Effects of mutations in a minibinder against a Streptomyces helix-turn-helix transcriptional regulator

The target, a helix-turn-helix transcriptional regulator from Streptomyces, has the sequence: MSAAAGTDAEWTQLRSVSAHGRSLAVAPRVEPITVDVCTTDPLSRAGIVAQLLPRPEVRLLTNPDSEARVLVLVADAVNDHVRVQLLRAQCTSGTRTVLIATEIDAEQLLSAAECGVGGVIRRVDVTAEHLVDVIISVALGQGHLPGDLLAQLLSEVGRVQREVLSPRGLHATQMSPRERDVLRLMAAGHDTASTAAALSFSERTVKAALHAVMTRYQLPNRTAAVAYAMRQGLI

The starting design, a 76-residue minibinder, has the sequence: PSEDDIIDALLMRELARQARILRENIDALIYGMRKEGREAKRDGYGDFSRDEHRMVQLFIRLIIAAHRLPRFLRSR

The predicted pose of the binder on its target:
Amino acid sequence: MSAAAGTDAEWTQLRSVSAHGRSLAVAPRVEPITVDVCTTDPLSRAGIVAQLLPRPEVRLLTNPDSEARVLVLVADAVNDHVRVQLLRAQCTSGTRTVLIATEIDAEQLLSAAECGVGGVIRRVDVTAEHLVDVIISVALGQGHLPGDLLAQLLSEVGRVQREVLSPRGLHATQMSPRERDVLRLMAAGHDTASTAAALSFSERTVKAALHAVMTRYQLPNRTAAVAYAMRQGLI
Amino acid sequence: PSEDDIIDALLMRELARQARILRENIDALIYGMRKEGREAKRDGYGDFSRDEHRMVQLFIRLIIAAHRLPRFLRSR
Repeated sequence: MSAAAGTDAEWTQLRSVSAHGRSLAVAPRVEPITVDVCTTDPLSRAGIVAQLLPRPEVRLLTNPDSEARVLVLVADAVNDHVRVQLLRAQCTSGTRTVLIATEIDAEQLLSAAECGVGGVIRRVDVTAEHLVDVIISVALGQGHLPGDLLAQLLSEVGRVQREVLSPRGLHATQMSPRERDVLRLMAAGHDTASTAAALSFSERTVKAALHAVMTRYQLPNRTAAVAYAMRQGLI
Repeated sequence: PSEDDIIDALLMRELARQARILRENIDALIYGMRKEGREAKRDGYGDFSRDEHRMVQLFIRLIIAAHRLPRFLRSR
């Protein structure tokens, strides 16, 4: 996923590939994604089934011996029972998991993600369209997370970089050639526009590179970023 | 060097190796994802390509590895 591009075009192309009954010919149809629904709450199960049953993109499994491509797990929170179910699904080859949770915080997200969850939807946000889109994305190996939890995850990476790695001279990422080129040109007196022109980037790309460097090294402005890079021999 | 110094050096080397796997190639992506999260996706969800999702999983492993080493976290 990028901020500028949607994912719909990619799997629309995939929809045209599958063949109903013929694998040797190019066919426009895509096989339905096999789905199993797991919950201890019969009303929740019935509601999810009712939303998925009419959807041609999905085939609900009724045979407990069958392996689903996607497991939809419904839970109030990520507790020990949920973690066991996630780990069991993770050990099943080819099965990916969508978690529908009533409540989930950042600590629970880390626990679920360690167990291999591909998508997370808060129960209040579930619609047939949303759930089907996430099932398709997760079946393709893509991820789907609540935006607030994603922001917290990225903030936690920043905290590890700042509190553990940086004091010891370690960094989660190294300064890229792009970042170095931007800082070299700024050290030579170029502004954002002339740097972008010189490197054949957009100004947005240049600003993103500067922000990444400033955030990674906890620097207050671009002048500090240039000075830091020079002092550390990065440019 | 003491045995504690040797163990600390080995743990730091492993942590640095894991941090290296997180390439700067995703820094611009992380920056864009943080901006999207703050400026409010209307539906409130973030979507990741297969490659992006794999990198999110590496972030999670880095976080967990750092937290499993309380000597590094608490002593520093």

The site combines an exposed strand edge, target G143 to P146, with a largely hydrophobic helical surface that includes L110, L150, L153, L154, V157 and V160. Acidic target residues E114, D125 and E156 lie along it, and a loop carrying R168 and L170 extends it. The binder pairs a short strand, Y45 to F48, with the target strand and lays its two helices over the adjoining surface. All structures and outcomes here are computed predictions, and none comes from an experiment.

Step 1 introduces D27Y+F48H+F72A and ranks far worse than the starting design, which remains the incumbent, the best design so far. Before mutation, binder F48 packs against target G143, L145 and L150 and shares a backbone hydrogen bond with G143. Binder F72 only grazes target V164 and R168, and D27 has no consistent partner. The variant cannot be placed reliably on the target. Putting a more polar ring at the hydrophobic contact of F48 is a plausible cause, but the three mutations are not separated.

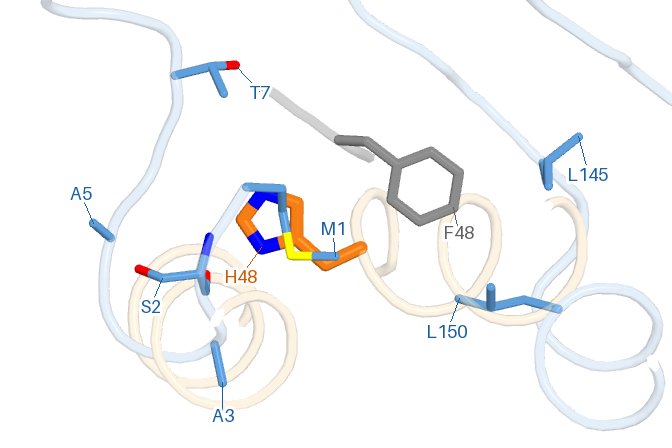
Binder F48H is overlaid on the earlier pose near target L145 and L150, with the old side chain in gray, the new one in orange and target residues in blue. Throughout, dashed lines are the polar contacts of just the one model drawn; some don't hold up in repeat predictions, and the text doesn't count them.

Step 2, H67R, leaves predicted binding essentially unchanged. H67, on the binder's second helix, hydrogen-bonds to target E156, whereas arginine forms salt bridges with both E107 and E156. The added charge pairing brings no clear advantage, perhaps because it is offset by the cost of desolvating and ordering a long side chain. The incumbent keeps histidine.

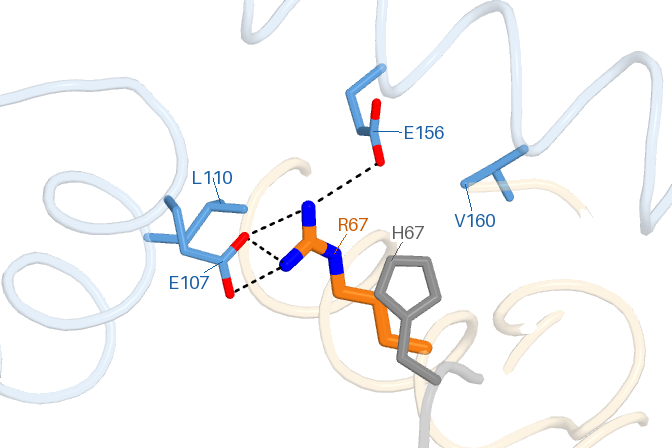
Binder H67R is shown with target E107, L110, E156 and V160.

In step 3, I63K is predicted to diminish binding sharply and is discarded. Binder I63, also on the second helix, rests against target L110, E156 and V157. With lysine there, no dependable binding arrangement emerges. The likely reason is that a charged amino group is poorly accommodated where a branched hydrocarbon meets leucine and valine.

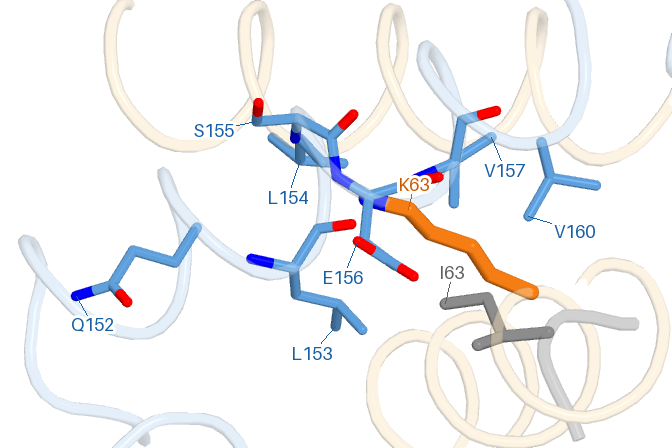
Binder I63K is overlaid on the earlier pose beside target L153, E156, V157 and V160.

Step 4 makes the single mutation F48E, which is predicted to destabilize the complex greatly. The phenyl ring that covers target L145 and L150 gives way to a carboxylate, and the binder's position becomes uncertain. Glutamate could in principle make the same backbone hydrogen bond to target G143, which suggests that strand pairing needs support from a suitable nonpolar side chain. F48 stays.

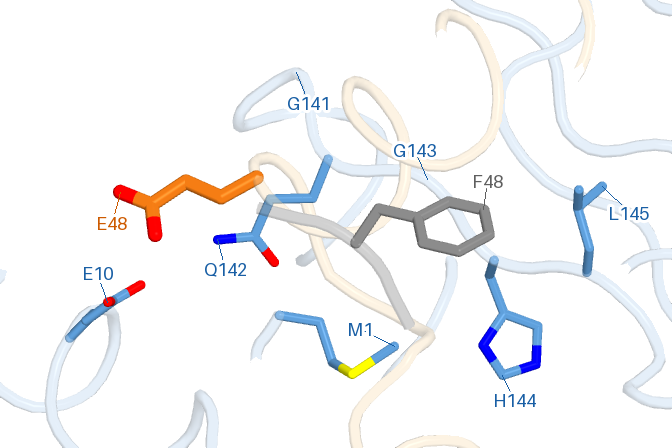
Binder F48E is overlaid on the earlier pose along target G141 to L145.

With S49N in step 5, the design ranks about level with the incumbent and does not replace it. This binder loop residue, just after the strand, only brushes target Q142 as either serine or asparagine. Neighboring binder R50 loses its packing against target G141 at no evident cost.

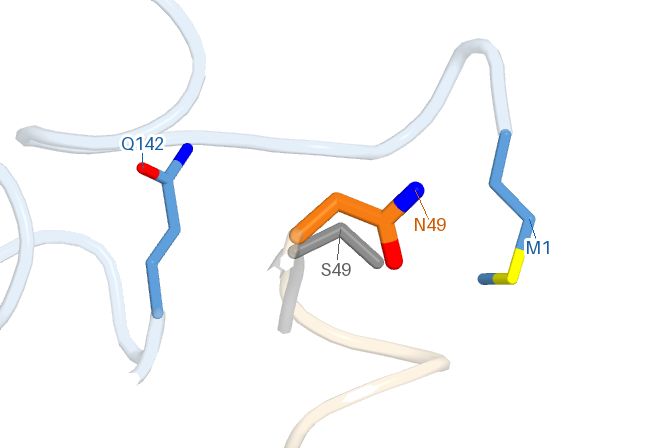
Binder S49N is shown near target Q142.

Step 6 combines K41R+F48I+L73I, and the modelled interface deteriorates severely. In the incumbent, K41 on the first helix makes no lasting contact and L73 on the second lightly touches target V164, so F48 is the only well-engaged residue of the three. The variant has no trustworthy pose and is dropped. Isoleucine is hydrophobic but may lack the reach and flat face of phenylalanine, although the accompanying mutations could also contribute.

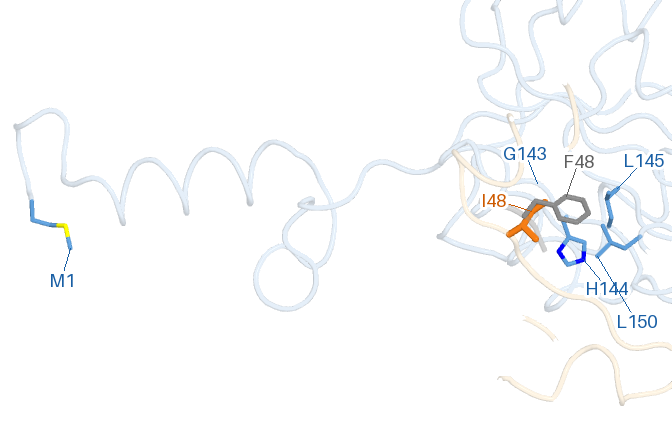
Binder F48I is shown with target G143, H144, L145 and L150.

Step 7, R50W, ranks far worse, leaving the incumbent in place. At the start of the binder's second helix, R50 hydrogen-bonds to the backbone of target L140 and lies against G141. The tryptophan variant does not settle convincingly on the target. A rigid, bulky indole probably cannot reach that backbone as the flexible arginine does, or it may crowd the nearby loop.

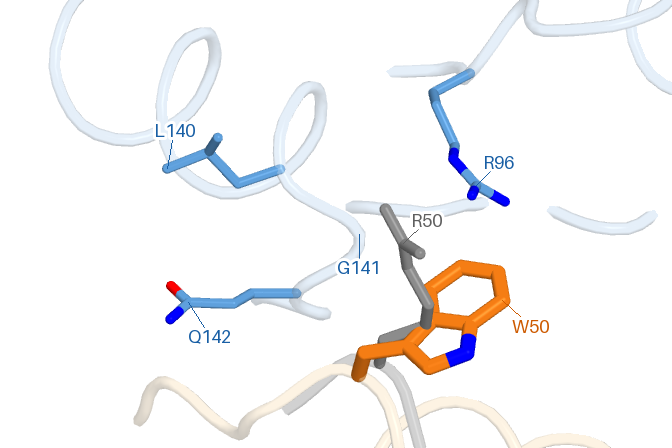
Binder R50W is shown with target R96, L140, G141 and Q142.

In step 8, I26E is predicted to boost binding, and the variant becomes the incumbent. Neither residue at this first-helix position holds a steady contact with the target, so direct contacts do not explain the gain. The pose does shift: binder L15 meets target V164, A19 meets L165, and R23 forms a backbone hydrogen bond with A172, while binder M12 leaves target L170.

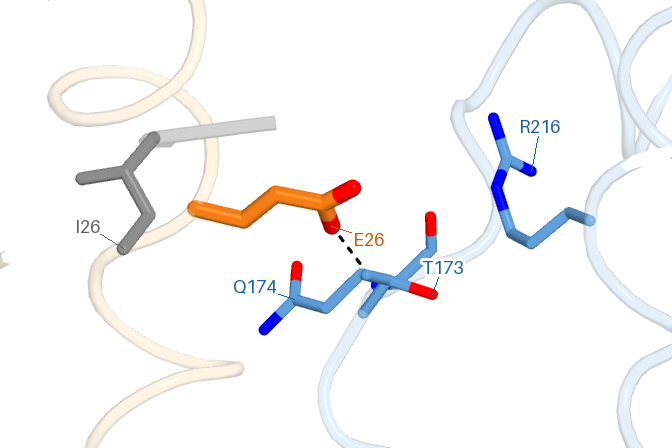
Binder I26E is shown with target T173, Q174 and R216.

Step 9 adds Y45N to this new incumbent and is predicted to destabilize the complex severely. On the binder strand, Y45 packs against target I121, D125, H130, H144, L145 and P146, and hydrogen-bonds to D125 and the backbone of R122. The asparagine variant yields no reliable pose. Its short amide presumably neither fills the space of the ring nor reaches the partners of the hydroxyl, and Y45 is retained.

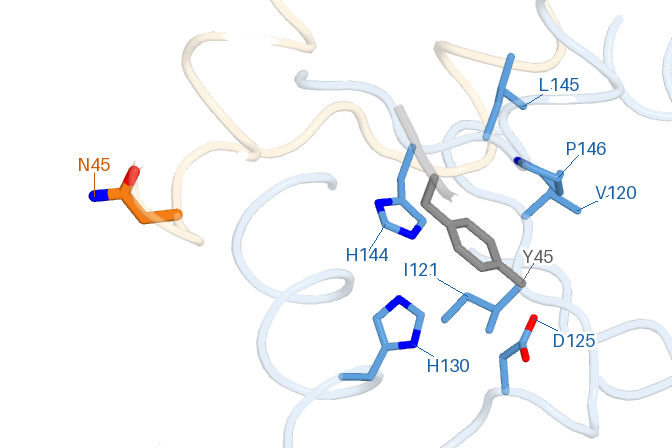
Binder Y45N is overlaid on the earlier pose among target I121, D125, H130, H144 and P146.

Step 10, S75R, makes little difference to the ranking and is not kept. Near the binder's C terminus, serine hydrogen-bonds to target R159. Arginine instead packs against R159 and forms a salt bridge with target E163, but it also brings its positive charge close to that of R159. These effects may roughly cancel.

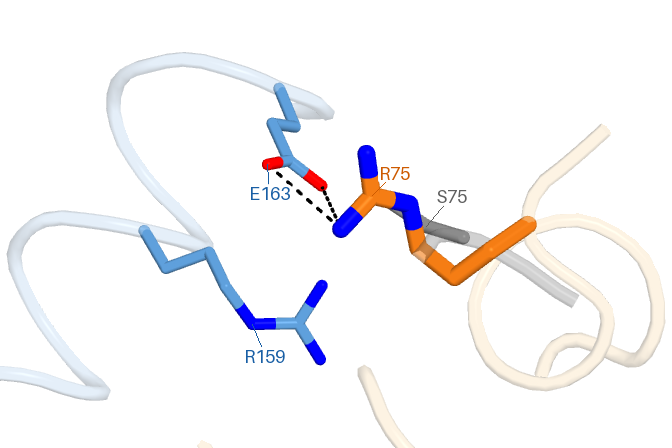
Binder S75R is shown with target R159 and E163.

With G46V in step 11, the modelled interface improves, and the mutation is carried forward. This binder strand position keeps its backbone hydrogen bond to target L145 and now also packs against L150. Valine favors strand geometry and adds nonpolar surface, and either property could help. Elsewhere, binder E26 gains hydrogen bonds to target T173 and Y217, and binder A16 contacts target L170. Binder M12 loses contact with target V164, and the backbone bond from R23 to target A172 lapses.

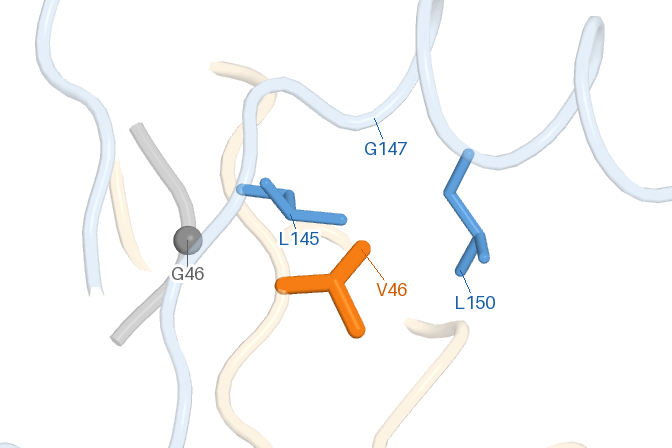
Binder G46V is shown with target L145, G147 and L150.

In step 12, E36L is predicted to boost binding greatly and joins the incumbent. Glutamate at this first-helix position has no stable partner, whereas leucine packs against target L150, the residue already contacted by binder V46 and F48. Replacing a charge beside this hydrophobic cluster with a nonpolar group plausibly accounts for the gain, although the pose also moves. Binder L15 reaches target L170 and binder L29 reaches target T173. Binder R23 recovers its backbone bond to target A172 while releasing T173 and Q174, and binder E26 loses its hydrogen bond to T173.

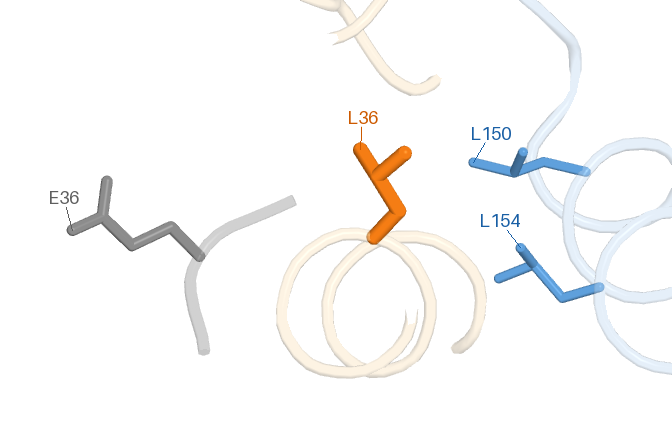
Binder E36L is shown with target L150 and L154, with the old binder overlaid on the new pose.

Step 13, G44K, leaves the ranking about where it was, so the incumbent stands. In the loop before the binder strand, lysine preserves glycine's backbone hydrogen bond to target G147 and adds packing and a salt bridge with D125. Binder I30 gains contact with target A212 and T215, as does A40 with G147, but binder L22, R23 and L29 lose interactions with target A172 and T173. The exchange appears to be even.

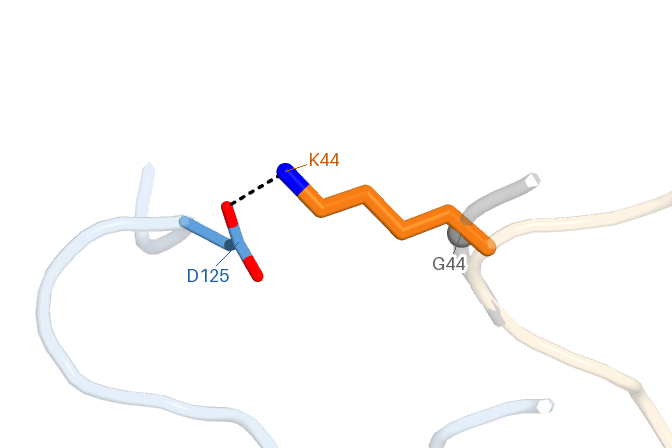
Binder G44K is shown with target D125.

Step 14 applies L29F+G44K+P70E, which ranks better and becomes the incumbent. On the first helix, L29 touches only target T173, while the larger F29 spans V157, Q161 and T173. Binder K44 again pairs with target D125 and keeps the backbone bond to G147. On the second helix, P70 has no regular contact, while E70 forms a salt bridge with target R159 and packs against V164. Removing proline may also steady that helix. Binder E26, M33 and A40 gain contacts with target T173, L154 and G147, respectively. Binder L73 loses a hydrogen bond to target R168, and binder R74 no longer sits near the like charge of R159. Because G44K alone is neutral, the gain probably involves L29F, P70E or both, but neither is isolated.

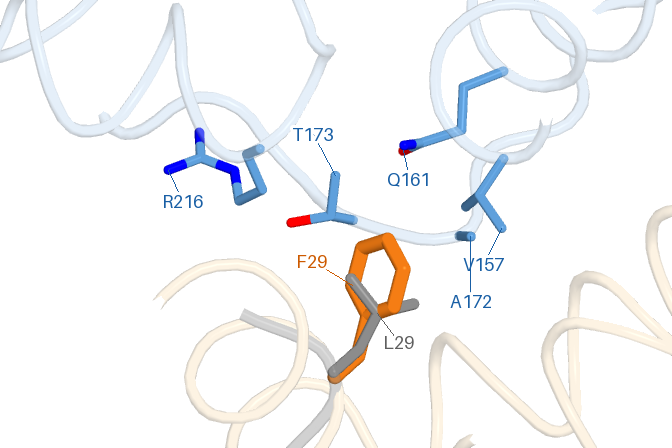
Binder L29F is shown with target V157, Q161, A172, T173 and R216.

In step 15, R50P+H53F+H67R has no clear effect on predicted binding and is not adopted. All three lie on the binder's second helix. P50 trades the hydrogen bond to target L140 for packing against G141 and Q142, and F53 covers target G118, Q142 and G143 just as histidine does. R67 bridges to target E107 and E156 and touches L110, but approaches the positive R159. Binder F59 loses contact with target L153. The tolerance of proline in this combination suggests that the R50W result reflects bulk more than a missing hydrogen bond.

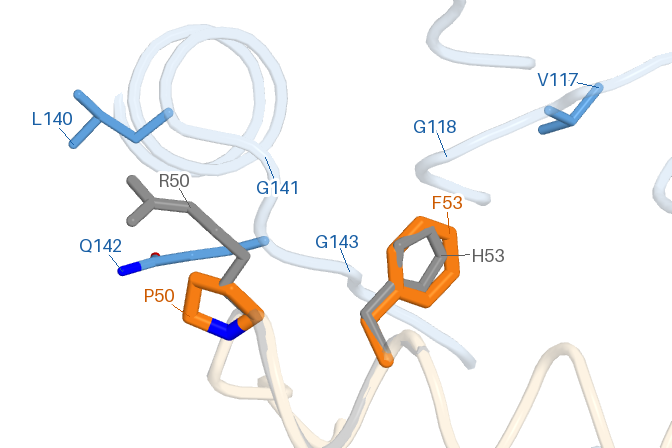
Binder R50P+H53F is shown with target G118 and L140 to G143.

The best design overall is the step 14 variant, which carries I26E+L29F+E36L+G44K+G46V+P70E and ranks far better than the start. Its sequence is: PSEDDIIDALLMRELARQARILRENEDAFIYGMRKLGREAKRDKYVDFSRDEHRMVQLFIRLIIAAHRLERFLRSR

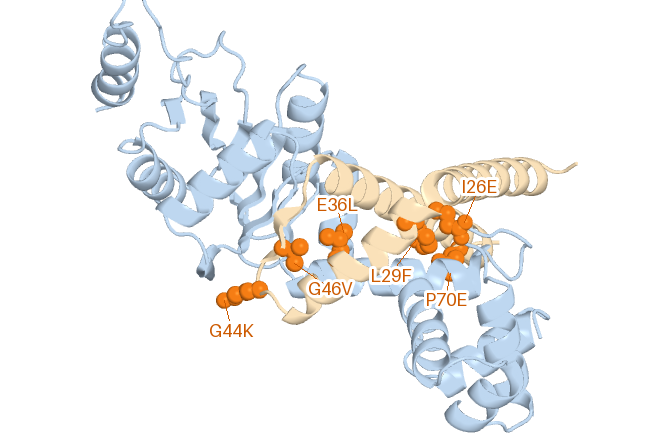
The whole final complex is shown with the target in pale blue, the binder in pale orange and the side chains that differ from the start as orange spheres.

The predictions favor a binder that pairs its strand with target G143 to L145 and surrounds that pairing with well-fitted nonpolar side chains. On the binder, position 45 is best served by tyrosine, which both packs and hydrogen-bonds, position 48 by phenylalanine, and position 63 by a hydrophobic residue such as isoleucine, alongside F59 and I60. Covering target L150 is also favored, through valine at binder position 46 and especially leucine at 36, although the L36 contact is not among those seen in the final model. Glutamate is preferred to isoleucine at binder position 26, and F29 and E70 are favored as part of a set with K44.

The predictions disfavor charge at binder positions 48 and 63, a small polar residue at 45 and a bulky tryptophan at 50. New salt bridges from positions 44, 67 or 75 are tolerated but bring no clear predicted gain on their own, so the aromatic residues of the strand and the hydrophobic packing around them take priority.